User: Which surface of the Burkholderiales copper-binding protein does this antibody Fv cover?

Target: MPSGNQRVVQALAAALASTSFYAVNAVAQEATASGEVRRIDAAAGKITIKHGAIADLELPAMTLVYHIDAALLADIKPGDKVKFTAKRENSQYVITKISK

Starting Fv: VH: QVQLVQSGAEVKKPGSSVKVSCKASGYTFSITFLSWVRQAPGQGLEWIGGIIPSVGMTNYNAKFQGRVTITVDKSTTTAYMELSSLRSEDTAVYFCARLASVDYSGALDVWGQGTTVTVSS VL: DIQMTQSPSSLSASVGDRVTITCKASQSISDDLAWYQQKPGKAPKFLIYAGKNLASGVPDRFSGSGSGTDFTLTISSLQPEDFATYFCQQYDYPGWTFGQGTKLEIK

Computed backbone of the complex, before any changes:
Amino acid sequence: MPSGNQRVVQALAAALASTSFYAVNAVAQEATASGEVRRIDAAAGKITIKHGAIADLELPAMTLVYHIDAALLADIKPGDKVKFTAKRENSQYVITKISK
Amino acid sequence: QVQLVQSGAEVKKPGSSVKVSCKASGYTFSITFLSWVRQAPGQGLEWIGGIIPSVGMTNYNAKFQGRVTITVDKSTTTAYMELSSLRSEDTAVYFCARLASVDYSGALDVWGQGTTVTVSS
Amino acid sequence: DIQMTQSPSSLSASVGDRVTITCKASQSISDDLAWYQQKPGKAPKFLIYAGKNLASGVPDRFSGSGSGTDFTLTISSLQPEDFATYFCQQYDYPGWTFGQGTKLEIK
């Protein structure tokens, strides 16, 4: 039996019955990118990152505010060059991994 | 050739709404942040907000939050800005402008010709 | 919001003059600053990005400098077509803001 990924793909396609739309189940919902940290608001769980285009998230080169668990910010400061993993969740972009 | 072509001038009464269009051509519309900027007569430039067309994510200047809606039609590569509850101080030229689509983006490198909106009783 | 303050608000100059316009940000914006030229009845024209880089087709007499909070636009030898209003813009943080403009007039 394949892992749960095969069934999730088919279920999501069925939920979008008006279209043959697979964007939700594509690896494109999550992507790794590089950027420069511009601002941190740990109390609000936010980090501002300037980055190049992130095609898998359909993001242009821009400076964007990401939501992030404050626990991931312990060693991160403004000016740091970072590698991060983000996903689109509802109307927001959420960082799930970040490192220098 | 990169081009932004806007709809024509509008004359509106206070309390009404206006919807300005911006037809884009010559670049990848879906992944390029598109902004709206206005200029009242004899005044400076004021950023209203913008949109990433592919995902529909909008970002608005707090001054306009609640009165402005920015939308796109990806099939016609057209952006729209609707401003509601118009007042006389909304009289301005409204520009659409795109964010530079290369890694050095952040500046507004191509501008539409502007749409004059006049709000008078 | 990051306030952008330009100086002077206006100035008069002659063809051939060296002209300097400044722009000050209320907090550091690194080098995320653009300059625009605007003539009456026209859209702004993109001149400079990242504080110092000329946009395509902009003459070499235009230059930009600065980082952090203090930025300068210089026109080394003013030409008749350079009489216009100049705006700076920060794009370091969402909620982009423009300076109030500097009107450059012929003396």

Expert: It covers several strands and adjoining loops. The light chain meets a basic patch of target Arg38, Arg39 and Lys50, while the heavy chain covers the more hydrophobic Pro60, Met62, Leu64 and Tyr93, plus Glu58 and Arg88.

Binder residues are always marked heavy or light, the rest are the target's, and numbering is sequential along each chain. All structures and effects come from computational prediction, not measurement.

User: What do light p.Ser28Asp and p.Tyr93Asp do?

Expert: Light Ser28 grazes Arg39, and light Tyr93 rests on Thr48. The step is predicted to be advantageous and becomes the baseline. Light Asp28 makes a backbone hydrogen bond to Arg39, and light Asp93 lies against that arginine. Added negative charge probably suits the basic patch.

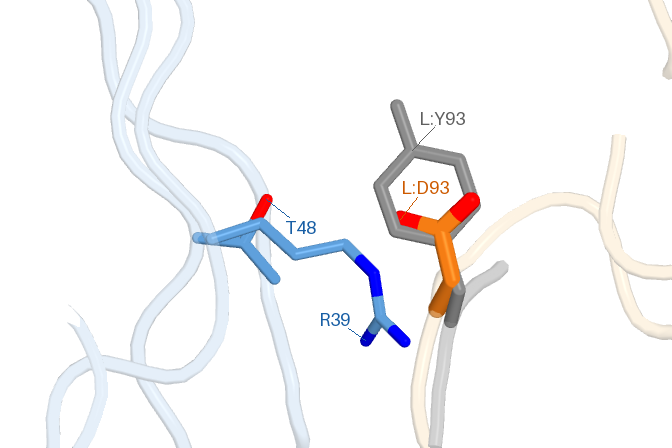
Light p.Tyr93Asp, with the old side chain gray, the new one orange, and target Arg39 and Thr48 blue. Each close-up shows one of several predicted models, with close polar atoms joined by dashes; the text follows the consensus of the predictions, so the two can differ.

User: And heavy p.Val55Ile with p.Ser105Asp?

Expert: Heavy Val55 sits against Glu58 and Arg88; heavy Ser105 brushes Lys50, Ala61 and Met62. This pair is predicted to be deleterious. Heavy Ile55 trades Arg88 for Tyr93, and heavy Asp105 forms no salt bridge that might compensate.

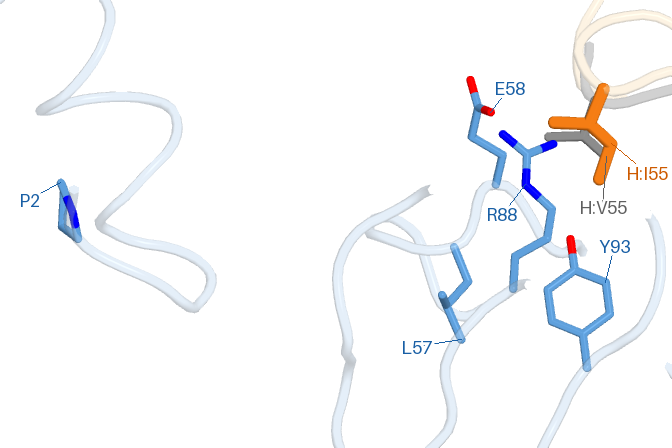
Heavy p.Val55Ile beside target Glu58, Arg88 and Tyr93.

User: Suppose heavy p.Val55Ile and p.Ser105Arg join light p.Asp92Ile and p.Pro94Asp?

Expert: The heavy positions start as before. Light Asp92 forms salt bridges with Arg38 and Arg39, and light Pro94 covers Thr48, Thr63 and Val65. The combination is predicted to be severely damaging. The binder shifts, those bridges vanish, and heavy Arg105 approaches Arg38, where like charges probably repel.

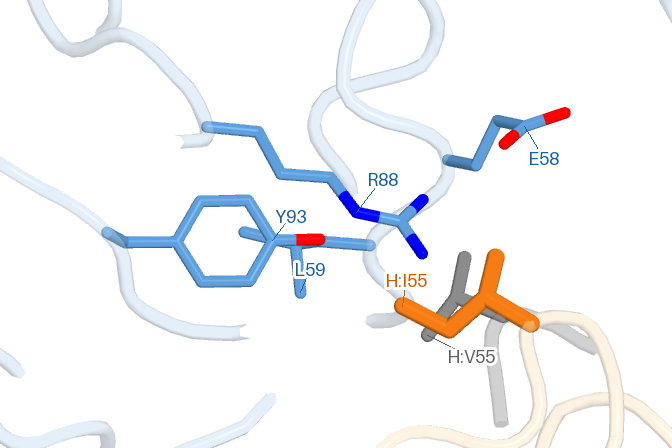
Heavy p.Val55Ile near target Glu58 and Arg88, with the old binder overlaid on the new pose.

User: What about heavy p.Val55Phe with light p.Asp31Met and p.Asp92Glu?

Expert: Heavy Val55 touches Glu58 and Arg88, light Asp31 skims Lys50, and light Asp92 bridges Arg38 and Arg39. The predicted effect is damaging. Heavy Phe55 leaves Glu58 for the Tyr93 region, light Met31 finds no lasting partner, and light Glu92 bridges only Arg38. Releasing Arg39 may be the cost.

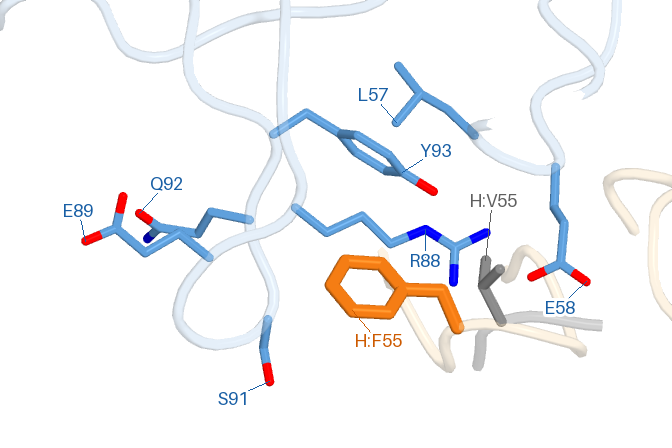
Heavy p.Val55Phe among target Glu58, Arg88, Ser91 and Tyr93.

User: How does heavy p.Phe33Leu fare with light p.Asp92Gln and p.Asp93Trp?

Expert: Heavy Phe33 rests on Met62, light Asp92 pairs with Arg38 and Arg39, and light Asp93 touches Arg39. These changes are predicted to be deleterious. The binder moves, heavy Leu33 hardly reaches Met62, and light Gln92 bonds to the Arg38 backbone. Light Trp93 keeps Arg39, but losing two acids probably hurts.

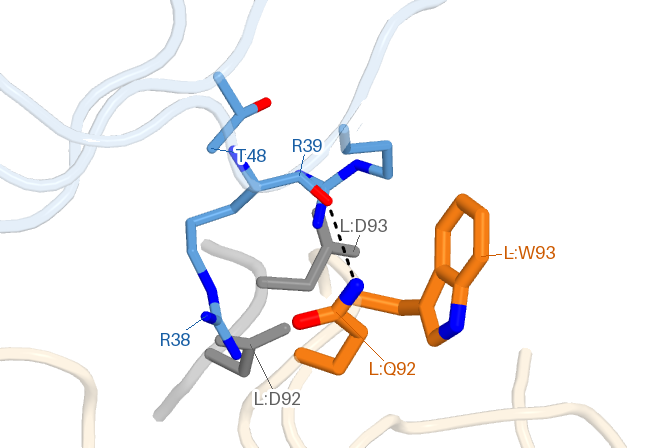
Light p.Asp92Gln and p.Asp93Trp near target Arg38, Arg39 and Thr48.

User: And heavy p.Ser54Gln with light p.Ser30Gln?

Expert: Heavy Ser54 lies against Glu58, while light Ser30 just reaches Arg38. The step is predicted to be damaging. Both glutamines hydrogen-bond to those partners, but light Asp92 loses its Arg38 bridge and light Asp32 its Lys50 bridge. The new bonds may displace better ones.

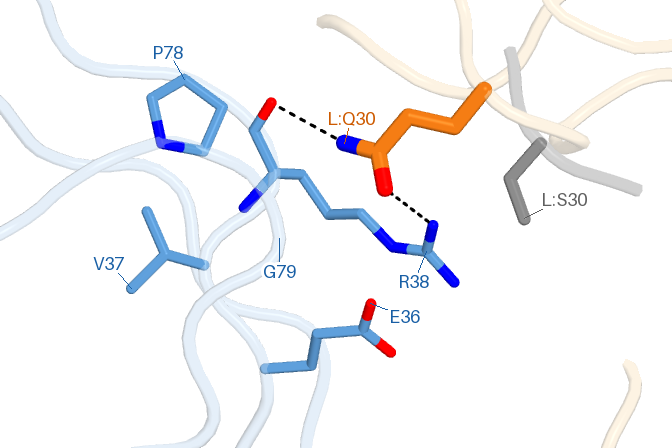
Light p.Ser30Gln beside target Val37 and Arg38.

User: What follows from light p.Asp32Tyr and p.Pro94Met?

Expert: Light Asp32 pairs with Lys50; light Pro94 contacts Thr48, Thr63 and Val65. A strongly deleterious effect is predicted. In a shifted pose, light Tyr32 leans on Arg38 and light Met94 has no stable contact. Both the lost charge pair and the lost packing plausibly contribute.

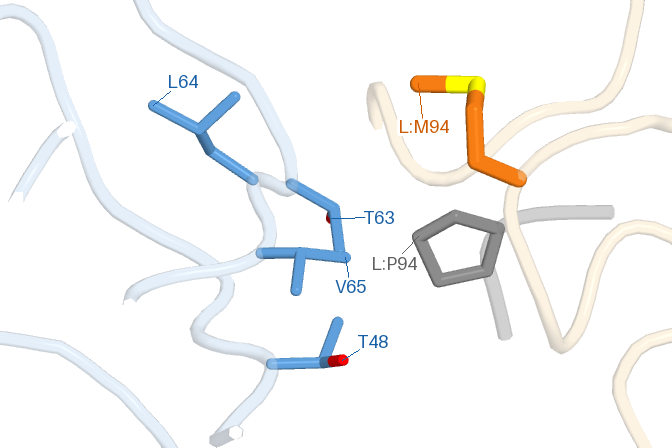
Light p.Pro94Met near target Thr48, Thr63 and Val65.

User: What about heavy p.Phe33Met with light p.Pro94Phe?

Expert: Heavy Phe33 meets Met62, and light Pro94 meets Thr48, Thr63 and Val65. This is predicted to be severely damaging. Heavy Met33 only skims Pro60 and Met62, and light Phe94 only Val65, suggesting that hydrophobicity cannot replace a matching shape.

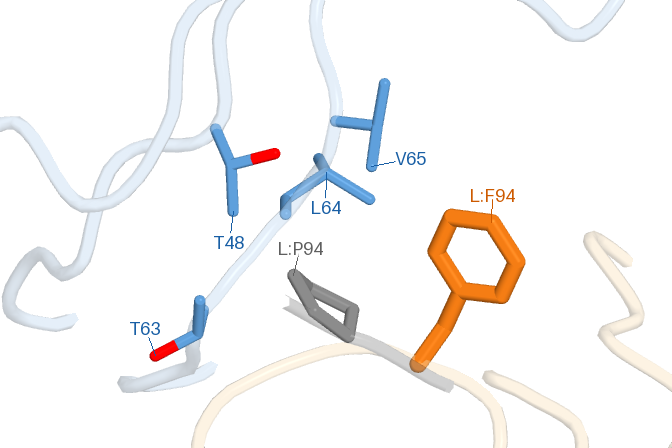
Light p.Pro94Phe near target Thr48, Thr63 and Val65.

User: And light p.Tyr91Ala with p.Pro94Asn?

Expert: Light Tyr91 grazes Thr63, which light Pro94 covers along with Thr48 and Val65. The pair is predicted to be deleterious. Light Ala91 still grazes Thr63, but light Asn94 packs only against Val65, probably loosening the fit.

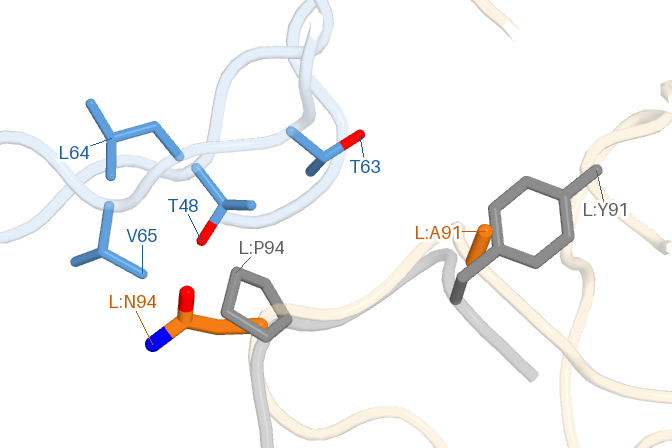
Light p.Pro94Asn and p.Tyr91Ala by target Thr48, Thr63 and Val65.

User: How about heavy p.Ile31Lys and p.Tyr104Asn with light p.Pro94Leu?

Expert: Heavy Ile31 brushes Pro60, heavy Tyr104 has no regular partner, and light Pro94 sits on Thr48, Thr63 and Val65. Predicted to be beneficial, this step becomes the baseline. Heavy Asn104 meets Lys50 and hydrogen-bonds to the Gly52 backbone, while light Asp28 gains an Arg38 bridge. These may explain the gain, since heavy Lys31 still only brushes Pro60 and light Leu94 skims Met62 through Leu64, but no change is isolated.

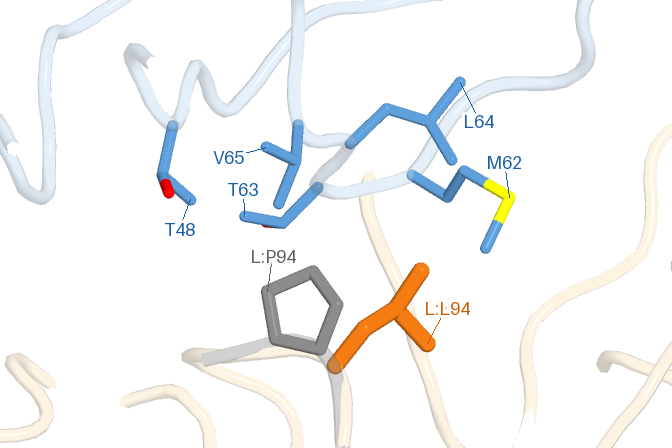
Light p.Pro94Leu near target Met62, Thr63 and Leu64.

User: What if heavy p.Ser101Thr accompanies the reversal, light p.Leu94Pro?

Expert: Heavy Ser101 lacks a consistent contact, and light Leu94 skims Met62 through Leu64. The result is predicted to be damaging. Heavy Thr101 stays unengaged and light Pro94 regains its packing, but light Asp31 loses a Lys50 bridge and light Trp96 leaves Met62. Leucine may therefore help indirectly.

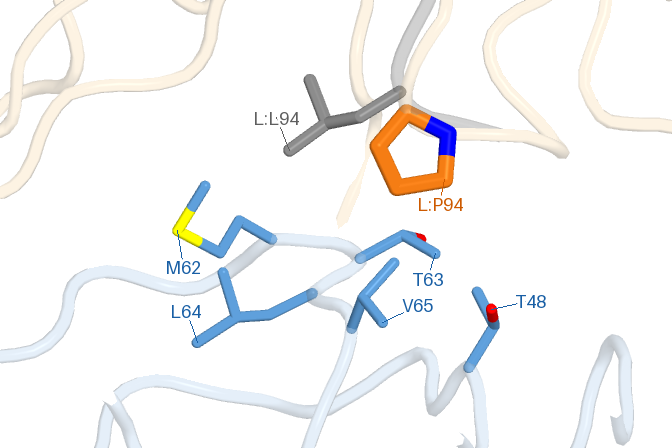
Light p.Leu94Pro near target Thr48, Thr63 and Val65.

User: And heavy p.Asn104Ser with light p.Ile29Trp and p.Asp92Glu?

Expert: Heavy Asn104 holds Lys50 and Gly52; light Ile29 grazes Arg38 and Arg39, which light Asp92 bridges. The step is predicted to be strongly deleterious. All three replacements make only glancing contacts. Glutamate keeps the charge, so its extra length may fit poorly, though the other changes share suspicion.

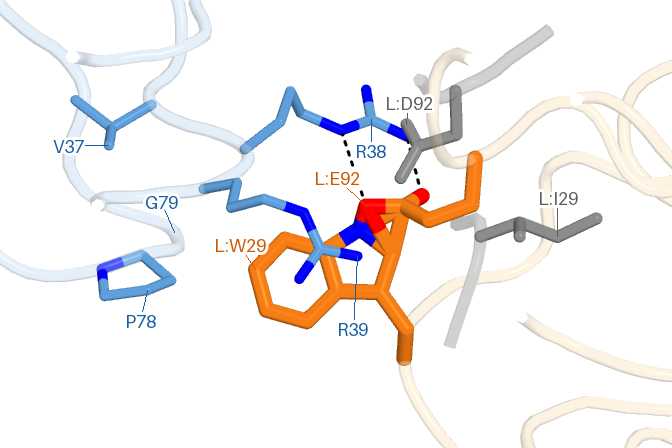
Light p.Asp92Glu and p.Ile29Trp beside target Arg38 and Arg39.

User: What do heavy p.Asp103Met and p.Ser105Asp do with light p.Asp28Ser?

Expert: Both heavy residues brush Ala61, while light Asp28 bridges Arg38 and bonds to Arg39. Together they are predicted to be severely damaging. Heavy Asp105 still brushes Ala61, but heavy Met103 and light Ser28 disengage, and light Asp31 loses its Lys50 bridge. A looser hold on the basic patch is the likely cause.

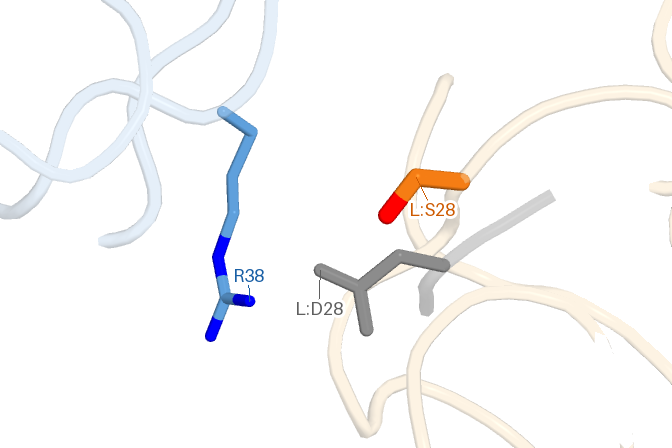
Light p.Asp28Ser beside target Arg38.

User: Consider heavy p.Gly56Asp, p.Met57Phe and p.Ala107Gly with light p.Trp96Phe.

Expert: Heavy Met57 lies on Leu64 and Tyr93, and light Trp96 on Met62; heavy Gly56 and Ala107 have no lasting contacts. This set is predicted to be advantageous and becomes the baseline. Heavy Phe57 keeps both partners, heavy Asp56 just reaches Arg88, and heavy Val55 gains a backbone hydrogen bond to Arg88. Heavy Gly107 and light Phe96 are unengaged. Aromatic packing and complementary charge may both help.

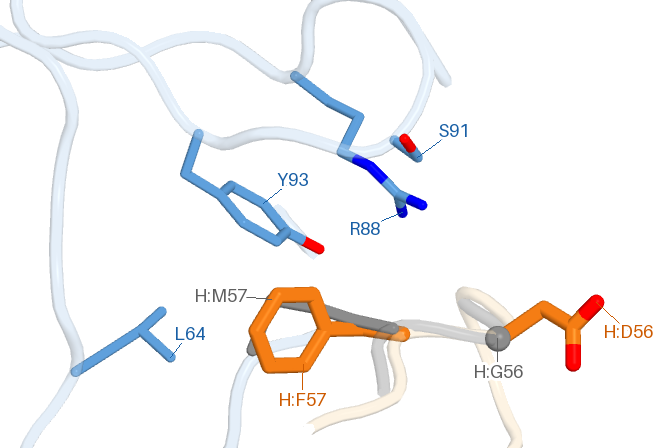
Heavy p.Met57Phe and p.Gly56Asp near target Leu64, Arg88 and Tyr93.

User: And heavy p.Ser30Thr with p.Thr32Asn?

Expert: Heavy Ser30 has no stable partner, and heavy Thr32 grazes Pro60. The pair is predicted to be neutral, so the baseline stays. Neither replacement engages the target, probably explaining the indifference.

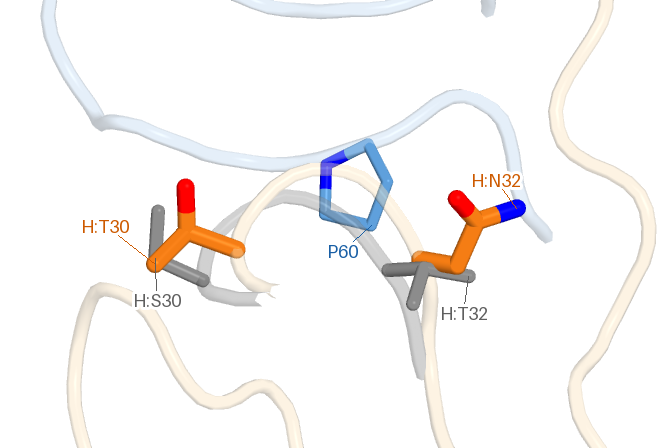
Heavy p.Thr32Asn and p.Ser30Thr near target Pro60.

User: What about heavy p.Val55Leu and p.Asn104Gln with light p.Asp28Leu and p.Asp92Ser?

Expert: Heavy Val55 bonds to Arg88, and heavy Asn104 now skims Lys50 and its surroundings. Both light aspartates bridge Arg38, and light Asp92 also Arg39. The predicted effect is strongly deleterious. Heavy Leu55 rests on Glu58 and Arg88, and heavy Gln104 remains marginal. Light Leu28 and light Ser92 hydrogen-bond to Arg39, apparently a poor substitute for salt bridges.

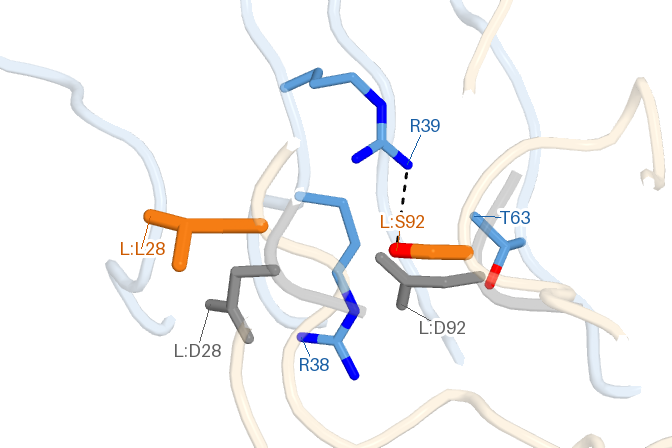
Light p.Asp92Ser and p.Asp28Leu beside target Arg38 and Arg39.

User: How do heavy p.Lys31Ser, p.Phe33Tyr and p.Ser101Asp fare with light p.Asp28Ser?

Expert: In that order, the old residues graze Pro60, rest on Met62, contact Ala61 and bridge Arg38. The step is predicted to be severely damaging. Heavy Ser31 and heavy Tyr33 preserve their contacts, but heavy Asp101 leaves Ala61, and light Ser28 offers only a backbone bond to Arg39. The lost packing and bridge probably matter most.

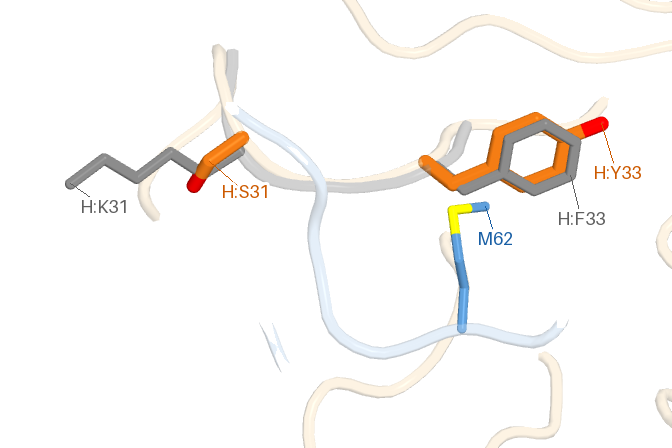
Heavy p.Phe33Tyr and p.Lys31Ser near target Met62.

User: And heavy p.Phe57Glu and p.Leu99Phe with light p.Tyr91Phe?

Expert: Heavy Phe57 covers Leu64 and Tyr93, heavy Leu99 brushes Ala61 and Met62, and light Tyr91 grazes Thr63. This is predicted to be deleterious. Heavy Phe99 gains Met62 as heavy Ile52 loses it, and light Phe91 still grazes Thr63. Heavy Glu57 abandons Leu64, probably because a charge suits that hydrophobic spot poorly.

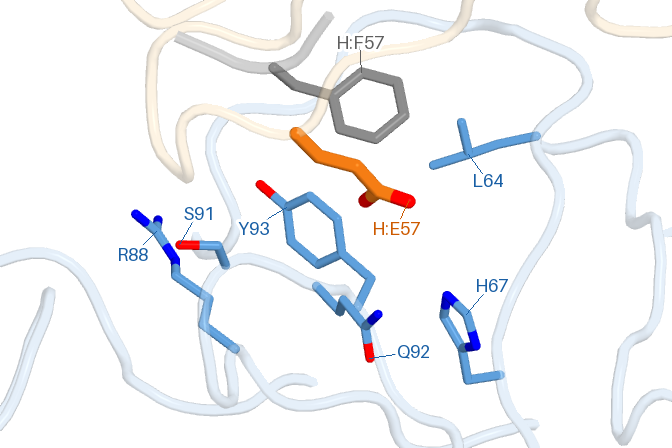
Heavy p.Phe57Glu near target Leu64, Ser91, Gln92 and Tyr93.

User: Which design comes out best, and what does this target want?

Expert: The baseline set at step 14, which also carries steps 1 and 10, is predicted to be far better than the start, with a confidently modelled interface.

Final Fv: VH: QVQLVQSGAEVKKPGSSVKVSCKASGYTFSKTFLSWVRQAPGQGLEWIGGIIPSVDFTNYNAKFQGRVTITVDKSTTTAYMELSSLRSEDTAVYFCARLASVDNSGGLDVWGQGTTVTVSS VL: DIQMTQSPSSLSASVGDRVTITCKASQDISDDLAWYQQKPGKAPKFLIYAGKNLASGVPDRFSGSGSGTDFTLTISSLQPEDFATYFCQQYDDLGFTFGQGTKLEIK

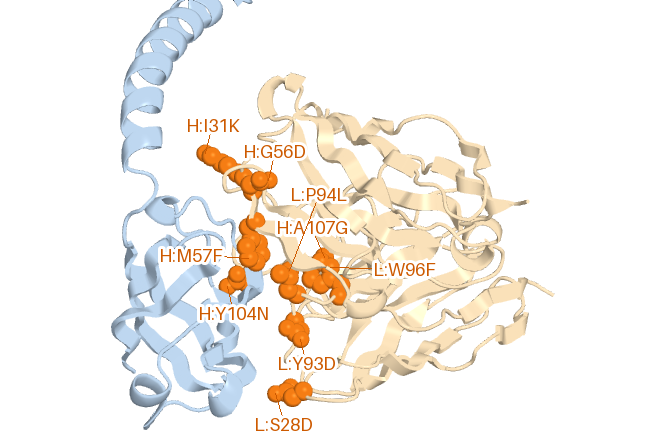
The final complex, with the target pale blue, the binder pale orange and side chains that differ from the start as orange spheres.

The predictions favor short acids facing Arg38, Arg39 and Lys50: aspartates at light 28, 31, 32, 92 and 93. They also favor hydrophobic cover, with heavy Phe33, heavy Ile52 and light Leu94 on Met62, and heavy Phe57 on Leu64 and Tyr93. Small residues complete the interface: heavy Ser54 at Glu58, heavy Val55 at Arg88 and heavy Ser101 at Ala61.

They disfavor replacing light Asp92, even with glutamate, removing the acid at light 28, enlarging heavy Val55, replacing heavy Phe33, charging heavy 57, or bringing a positive side chain near Arg38. Because every step combines changes, each single-position preference remains an inference.